# A nanobody against the helical face of HPr

The surface this nanobody covered was mostly helical, with nonpolar side chains bordered by polar and charged ones. It belonged to the phosphocarrier protein HPr from an unclassified Candidatus Omnitrophota organism.

Target sequence: MDSSTLVGMVVEHAETTQAKRSITVPCRLGMHLRVAALVVTMARNFQSDIQLCSNRLCVSAKSMLGMLELAAVRGKRLSLVARGADADRAVQVIADLFESKDVLCKGELTDEEVVDGHA

Starting nanobody, 124 residues: QVQLQESGGGLVQAGGSLRLSCAASEHISLFAALGWFRQAPGKEREFVAAINRVRDSTYYADSVKGRFTISRDNAKRTQYLQMSSLKPEDTAVYYCAAAQSNQNVNRPESYDYWGQGTQVTVSS

Computed backbone of the complex, before any changes:
């Protein structure tokens, strides 16, 4: 049925937009507190519902507690799913953050710092 | 701690051009919005231009629309304000800013991080 018959009436299709993208956790220490906080802060800018899913567990990317419960380790492949009017942009911006390892993982000890431990 | 530093200010004749740079200590993927503001002596800080990364859009104050262009480096730590057709009334200290929220990008209260400012002086 053509939804054009509802022109100017309601926004019943606002949540029909869905975007999905695979991302990989880049940080040596996994999805720890700082990483989760950065993702949550960015995700809260979007109107869409945004989830990160690991196999059977899906959590809101806007929930700090949910993000930490995901407990994703380095290299874990996650499904990033957004639903709402800005879903496509949300997936793009958040995936870009995951692809920016030097930003997302900043502050982790380098291999040089870990090995030396004394410097 | 995010640090922003403007450069490229100076003295320029009316009708001239100038490009301001803003170097950030963090990659711009961290921020939902990037902005430029200016303040002339005795006046309040006013909006010039912004990039809203959430809406993928740029915004300009009416007074600079068509003359100024906000942009960013592909290396993603530097934003720019290209100023053309400069007028004496563009004389001000220019500030770059960044925010983790994309709400009200034309308001200085919406920005979390600020540079120290760079003087632009346009002579008649």
């Amino acid at each position: 049925m053509d939804s054009s018959t509802l022109v100017g009436m309601v926004v019943e299709h606002a949540e029909t937009t869905q975007a999905k993208r695979s991302i990989t956790v880049p940080c040596r220490l996994g999805m720890h507190l700082r990483v989760a906080a950065l993702v949550v802060t960015m995700a809260r800018n979007f109107q869409s519902d945004i989830q990160l899913c690991s196999n059977r567990l899906c959590v809101s990317a806007k929930s700090m507690l949910g993000m930490l419960e995901l407990a994703a380790v380095r290299g874990k492949r996650l499904s990033l799913v957004a639903r709402g009017a800005d879903a496509d942009r949300a997936v793009q911006v958040i995936a870009d953050l995951f692809e920016s390892k030097d930003v997302l993982c900043k502050g982790e000890l380098t291999d040089e710092e870990v090995v030396d431990g004394h410097a | 701690q995010v640090q922003l530093q403007e450069s490229g200010g100076g003295l320029v004749q009316a009708g001239g051009s100038l490009r301001l740079s803003c170097a950030a200590s963090e990659h711009i993927s961290l921020f939902a919005a990037l902005g430029w503001f200016r303040q002339a002596p005795g006046k309040e800080r006013e909006f010039v231009a912004a990039i809203n990364r959430v809406r993928d859009s740029t915004y300009y104050a009416d007074s600079v629309k068509g003359r100024f262009t906000i942009s960013r480096d592909n290396a993603k730590r530097t934003q720019y304000l290209q100023m053309s057709s400069l007028k004496p009334e563009d004389t001000a200290v220019y500030y770059c800013a960044a925010a983790q929220s994309n709400q009200n990008v034309n308001r200085p209260e919406s920005y979390d991080y600020w540079g120290q400012g760079t003087q632009v002086t346009v002579s008649s």

Numbering runs sequentially along each chain and follows no antibody scheme. Every structure and every effect on binding described here was predicted by computation, and none was measured.

At the start, binder CDR1 lay against target L38, S100, V103 and K106. CDR2 met target N45, F46, R89 and D96, while CDR3 reached target T41 and N45. Each candidate was built from the best design so far, called the reference, and compared with it.

## CDR1 beside target R34 and V103

In silico, the L30→R candidate's affinity improved over the starting design. Binder L30 had rested against target L38 and V103. The arginine kept only the V103 contact and came close to target R34, an unpromising neighbour for another positive charge. However, binder E26 gained a salt bridge with that same R34, so the benefit may have come indirectly, from how the loop settled. This candidate became the reference.

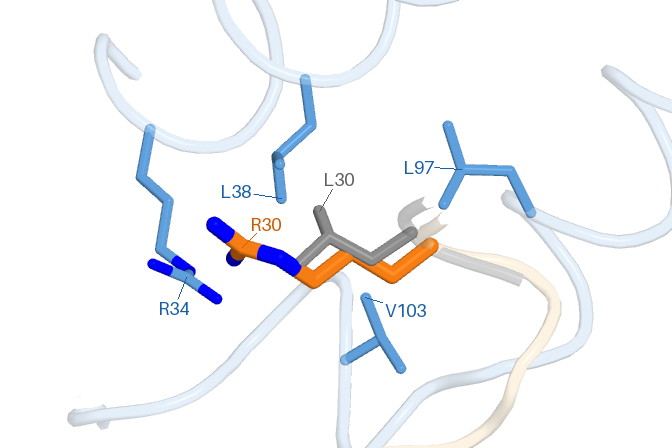
L30→R near target R34, L38, L97 and V103, with the old side chain in gray, the new one in orange and target residues in blue. Throughout, dashed lines are the polar contacts of just the one model drawn; the description keeps to bonds found in a majority of the models.

## CDR2 beside target R89 and D96

Relative to the reference, R53→L made the nanobody a far poorer predicted binder. Binder R53 had formed a salt bridge with target D96 while tolerating the nearby charge of target R89. Leucine kept the backbone hydrogen bond to R89, and binder V54 added another, but the D96 bridge was gone. So were the bridges from binder D56 to target R89 and from binder E26 to target R34. In this pose, those losses probably outweighed any relief from repulsion.

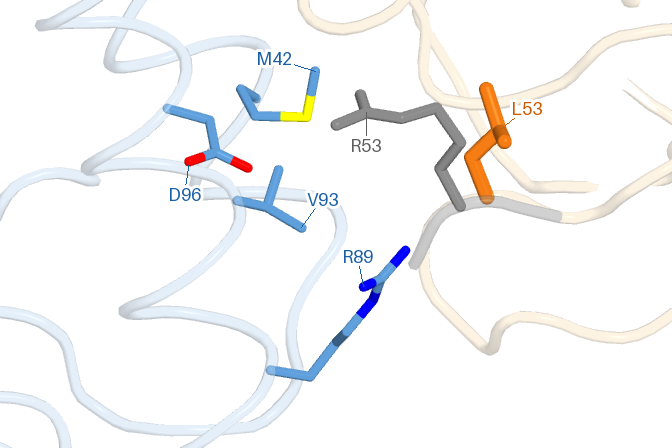
R53→L beside target M42, R89, V93 and D96.

## The loops around target M42 and N45

The I28→T/Q100→L/S101→P/N102→R candidate showed sharply reduced binding in the calculations. In the reference, binder I28 had no stable partner and S101 only grazed the target. Binder Q100 lay against target T41, and both Q100 and N102 hydrogen-bonded through their backbones to target N45. A proline between them might have distorted that stretch, but the candidate could not be placed reliably, and no single mutation could be blamed.

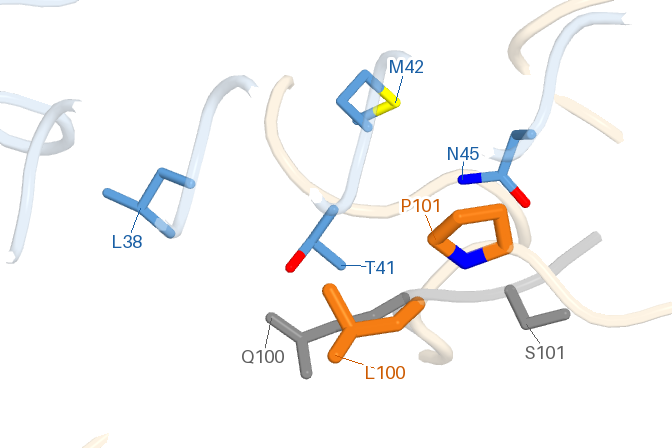
Q100→L/S101→P overlaid on the reference pose, near target L38, T41, M42 and N45.

With R30→S/A32→P/R53→K/V54→Y, the binder's modelled hold on the target was much weaker. The mutations replaced binder R30 against target V103, R53 opposite target D96, and V54 against target N45 and F46, and put proline at the lightly engaged position 32. Lysine preserves charge but lacks arginine's spread of hydrogen-bond donors, and tyrosine needs much more room than valine. Without a dependable pose, these remained only possible causes.

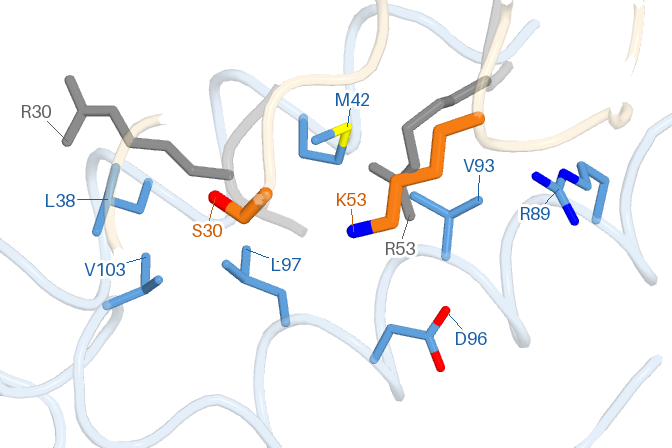
R53→K/R30→S superimposed on the reference pose, with target L38, R89, D96 and V103 among the residues drawn.

S29→Y/R53→K/V54→A/S101→A likely gave a far poorer binder than the reference, according to the prediction. The small binder S29 had fitted against target D96 and hydrogen-bonded to target S100. Tyrosine could have crowded that spot, while alanine at binder position 54 offered less surface to target F46. Again no trustworthy arrangement emerged to test either idea, and the reference still carried only L30→R.

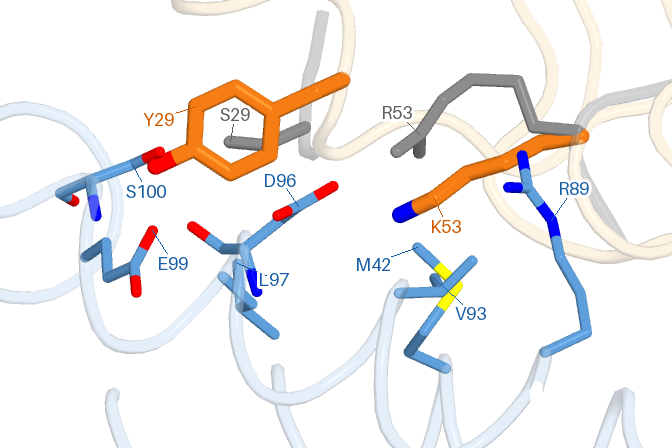
S29→Y/R53→K laid over the reference pose, near target R89, V93, D96 and S100.

## CDR3 and target T41

For Q100→Y alone, computed affinity declined steeply relative to the reference. Like the glutamine, the tyrosine lay against target T41 and made a backbone hydrogen bond to target N45, so the larger ring found no new partner. Across the interface, binder E26 lost its salt bridge with target R34. That may have contributed, but the local contacts did not explain so large a drop.

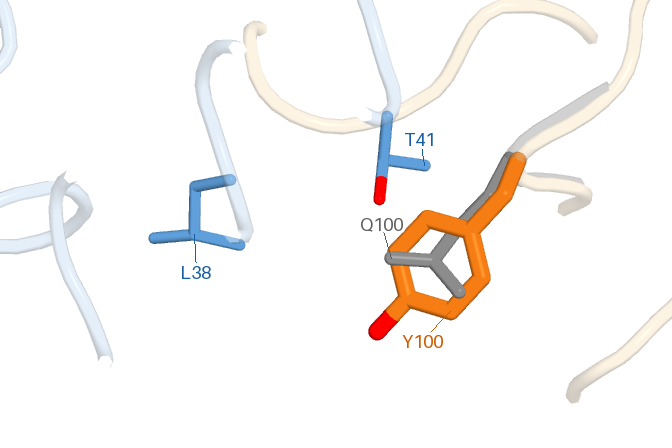
Q100→Y next to target L38 and T41.

Q103→D left the nanobody a roughly equivalent binder in the prediction. Neither glutamine nor aspartate at this binder position made a lasting contact with HPr, which probably explained why the added charge mattered so little. The mutation was not carried forward.

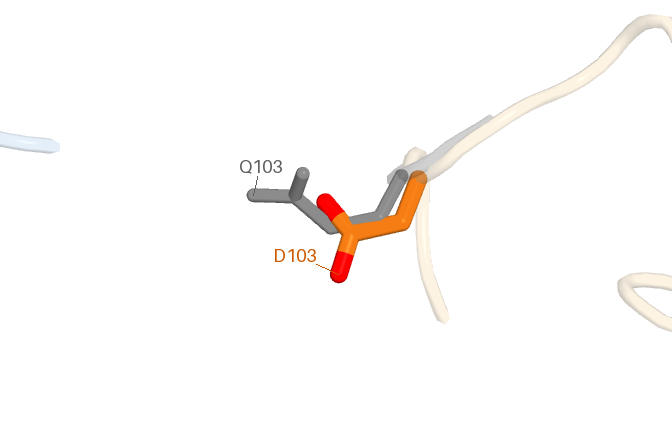
Q103→D, with no target residue near enough to be drawn.

## The charged rim and the edge of target M42

The E26→I/S29→V/V54→F/N102→T candidate showed greatly reduced predicted binding. Isoleucine could not reproduce the salt bridges from binder E26 to target R34 and K106, and valine lacked the hydroxyl that binder S29 offered to target S100. The other two mutations altered residues touching target N45. Losing polar partners was a plausible cost, although the complex was too uncertain to show new contacts.

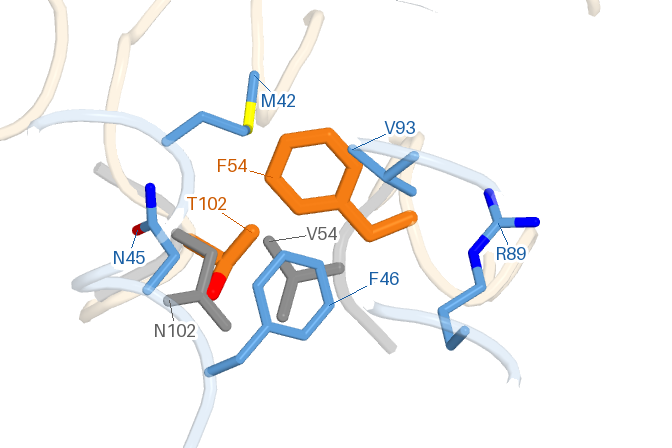
V54→F/N102→T placed on the reference pose, around target M42, N45, F46 and R89.

In the S29→T/R30→F/D56→E/S101→L candidate, the computed grip on HPr was far weaker. Binder S29 and R30 had held CDR1 against target D96, S100 and V103, and binder D56 had paired with target R89. Three of the mutations enlarged small side chains, possibly straining the fit, but the binder took up no well-defined position and their effects could not be separated.

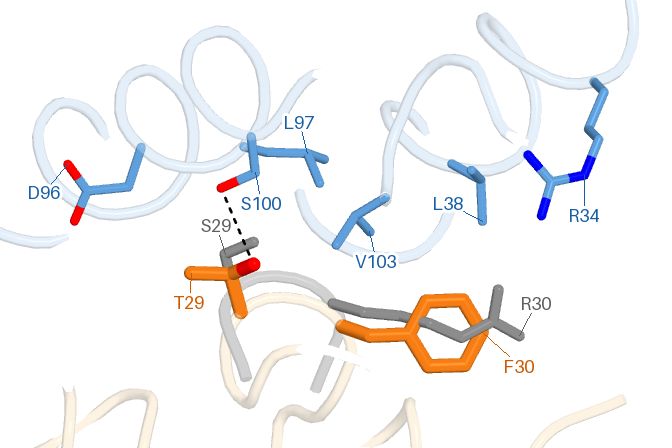
R30→F/S29→T near target R34, L38, D96, S100 and V103.

D56→E by itself was also predicted to give a much poorer binder. Glutamate retained both the close contact and the salt bridge with target R89, yet the pose shifted. Binder E26 lost its bridge to target R34, and binder S29 came away from target D96. The extra methylene may have preserved the local ion pair at the price of displacing CDR1, so even a conservative substitution can matter at a distance.

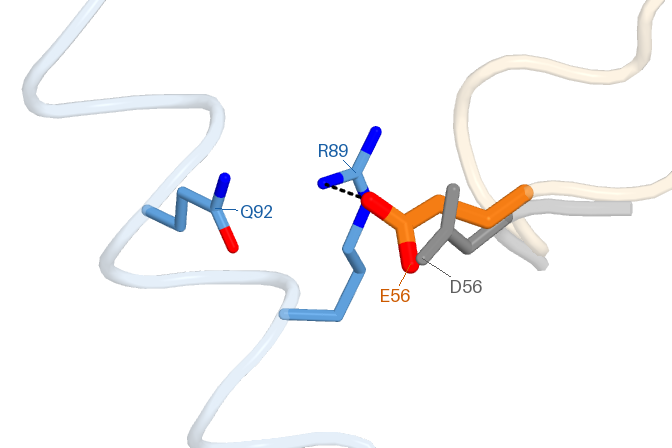
D56→E beside target R89 and Q92.

The modelled affinity of the F31→W candidate fell below that of the reference. Both rings only skimmed target M42, so the bulkier indole added no useful contact. The bridge from binder E26 to target R34 disappeared again, suggesting that CDR1 had adjusted unfavourably. The L30→R design remained the reference.

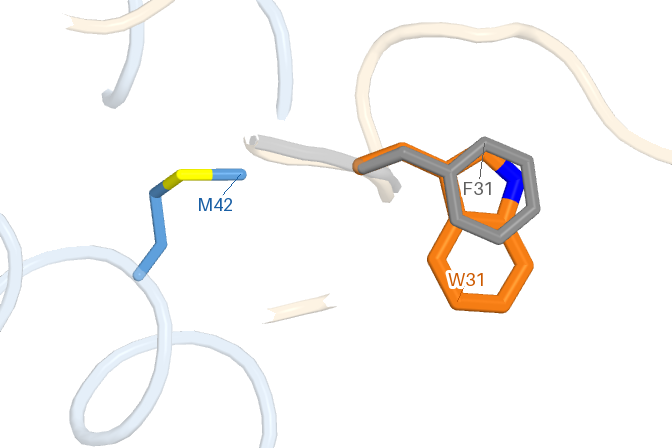
F31→W beside target M42.

## The nonpolar patch of target L38, M42, L97 and V103

Relative to the reference, I28→T/R30→L/R53→L/Q100→Y made the nanobody a better predicted binder. The pose shifted, and binder position 30, now leucine again, touched target M42, D96, L97 and V103, with no like charge facing target R34. Binder Y100 lay against target L38, M42 and V103, where glutamine had met target T41, and kept the backbone hydrogen bond to target N45. Binder L53 retained its backbone bond to target R89 but had no bridge to target D96, and T28 made no steady contact.

At the rim, binder E26 lost both salt bridges and approached the like charge of target D102, while binder H27 gained a hydrogen bond to that aspartate. The design appeared to have traded ion pairs for nonpolar burial. R53→L and Q100→Y had each been very costly alone, so their effects seemingly depended on the accompanying mutations and the new pose. No one mutation could take the credit, and all four went into the new reference.

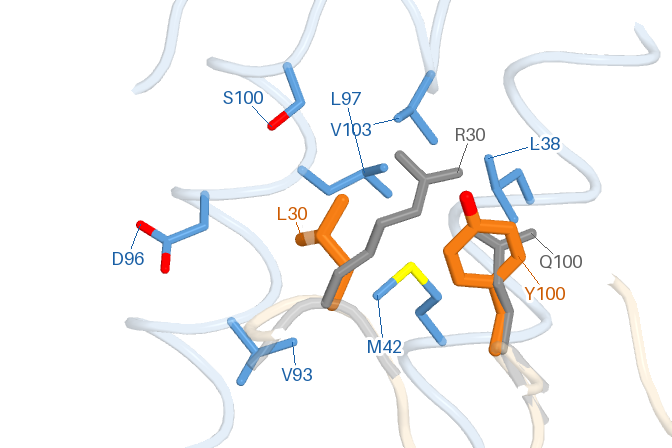
R30→L/Q100→Y with the old binder laid onto the new pose, among target L38, M42, D96, L97 and V103.

## CDR3 along target N45, with CDR1 near target D96

The S29→N/L53→S/Y100→L/S101→D candidate showed far weaker computed binding than the new reference. Binder N29 gained a hydrogen bond to target D96, D101 settled against target T41, and S53 kept the backbone bond to target R89. Binder L100 reached the same nonpolar residues as tyrosine but lost its backbone bond to target N45, and binder N102 lost its bond to the N45 backbone. The thinner network around N45 may have outweighed the gains.

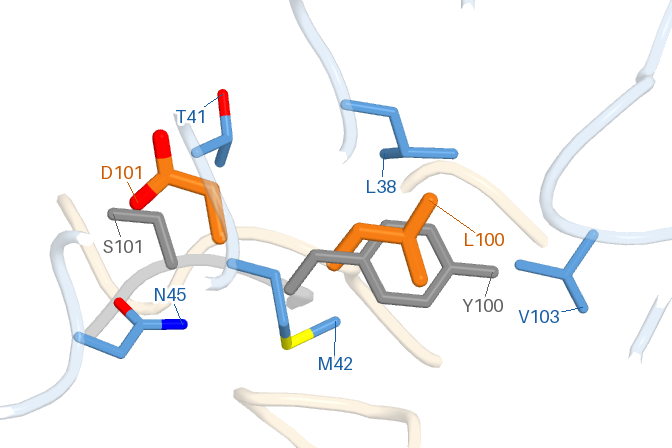
Y100→L/S101→D against target L38, T41, M42, N45 and V103.

With S29→T/L53→I/S101→K/N102→W, the binder's hold was expected to be much weaker. Binder T29 hydrogen-bonded to target D96 and K101 leaned on target T41, but I53 lost the backbone bond to target R89 and scarcely reached it. Binder W102 kept its own backbone bond to target N45, without asparagine's snug fit or its side-chain bond to the N45 backbone. Again, new peripheral contacts apparently failed to pay for lost hydrogen bonds.

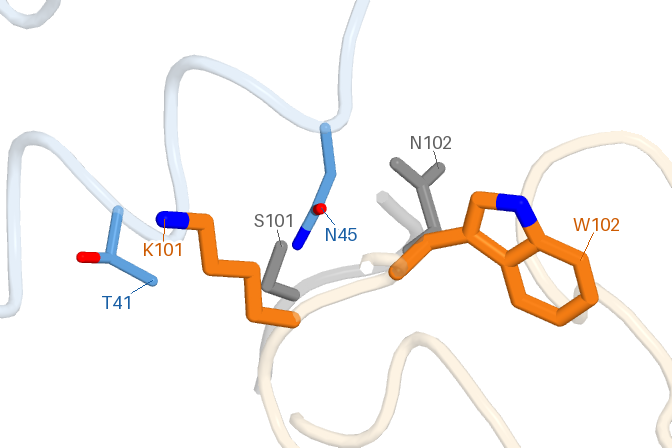
N102→W/S101→K next to target T41 and N45.

S29→I/Y100→L/S101→P/N102→P came out of the calculation as likely a far poorer binder. Binder S29 and S101 had been only lightly engaged, whereas Y100 and N102 had both hydrogen-bonded to target N45. Proline has no backbone amide hydrogen and restricts the chain, so two in succession could well have reshaped CDR3. No reliable pose was available to confirm this, and the reference was kept.

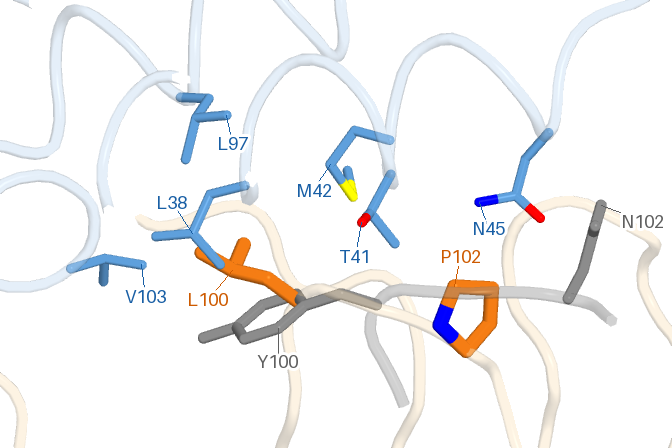
Y100→L/N102→P overlaid on the reference pose, near target L38, M42, N45 and V103.

## The whole interface

The best design overall was the I28→T/R30→L/R53→L/Q100→Y candidate. Because position 30 had reverted, it differed from the start only by I28→T/R53→L/Q100→Y. It was predicted to bind far better than the starting nanobody, and its interface was modelled with confidence.

Final sequence: QVQLQESGGGLVQAGGSLRLSCAASEHTSLFAALGWFRQAPGKEREFVAAINLVRDSTYYADSVKGRFTISRDNAKRTQYLQMSSLKPEDTAVYYCAAAYSNQNVNRPESYDYWGQGTQVTVSS

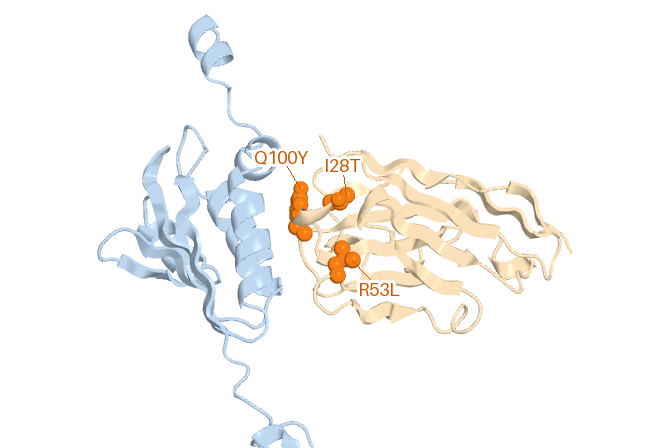
The final complex, with HPr in pale blue, the nanobody in pale orange and the side chains that differ from the start as orange spheres.

The predictions favoured a binder that covered target L38, M42, L97 and V103, using leucine at binder position 30 and tyrosine at 100 in combination with T28 and L53. Around that patch, they favoured a compact amide at binder 102 and a CDR3 backbone able to hydrogen-bond to target N45. Binder L53 and V54 held target R89 through their backbones, with the valine also against target F46, while binder H27 offered a polar ring to target D102.

The predictions disfavoured lengthening binder D56 or enlarging F31 in the earlier pose. Combinations that put proline into the loops or replaced binder S29, V54, S101 or N102 all fared badly, although none of those mutations was isolated. Giving up salt bridges was favoured only when the binder also gained broader coverage of the nonpolar patch.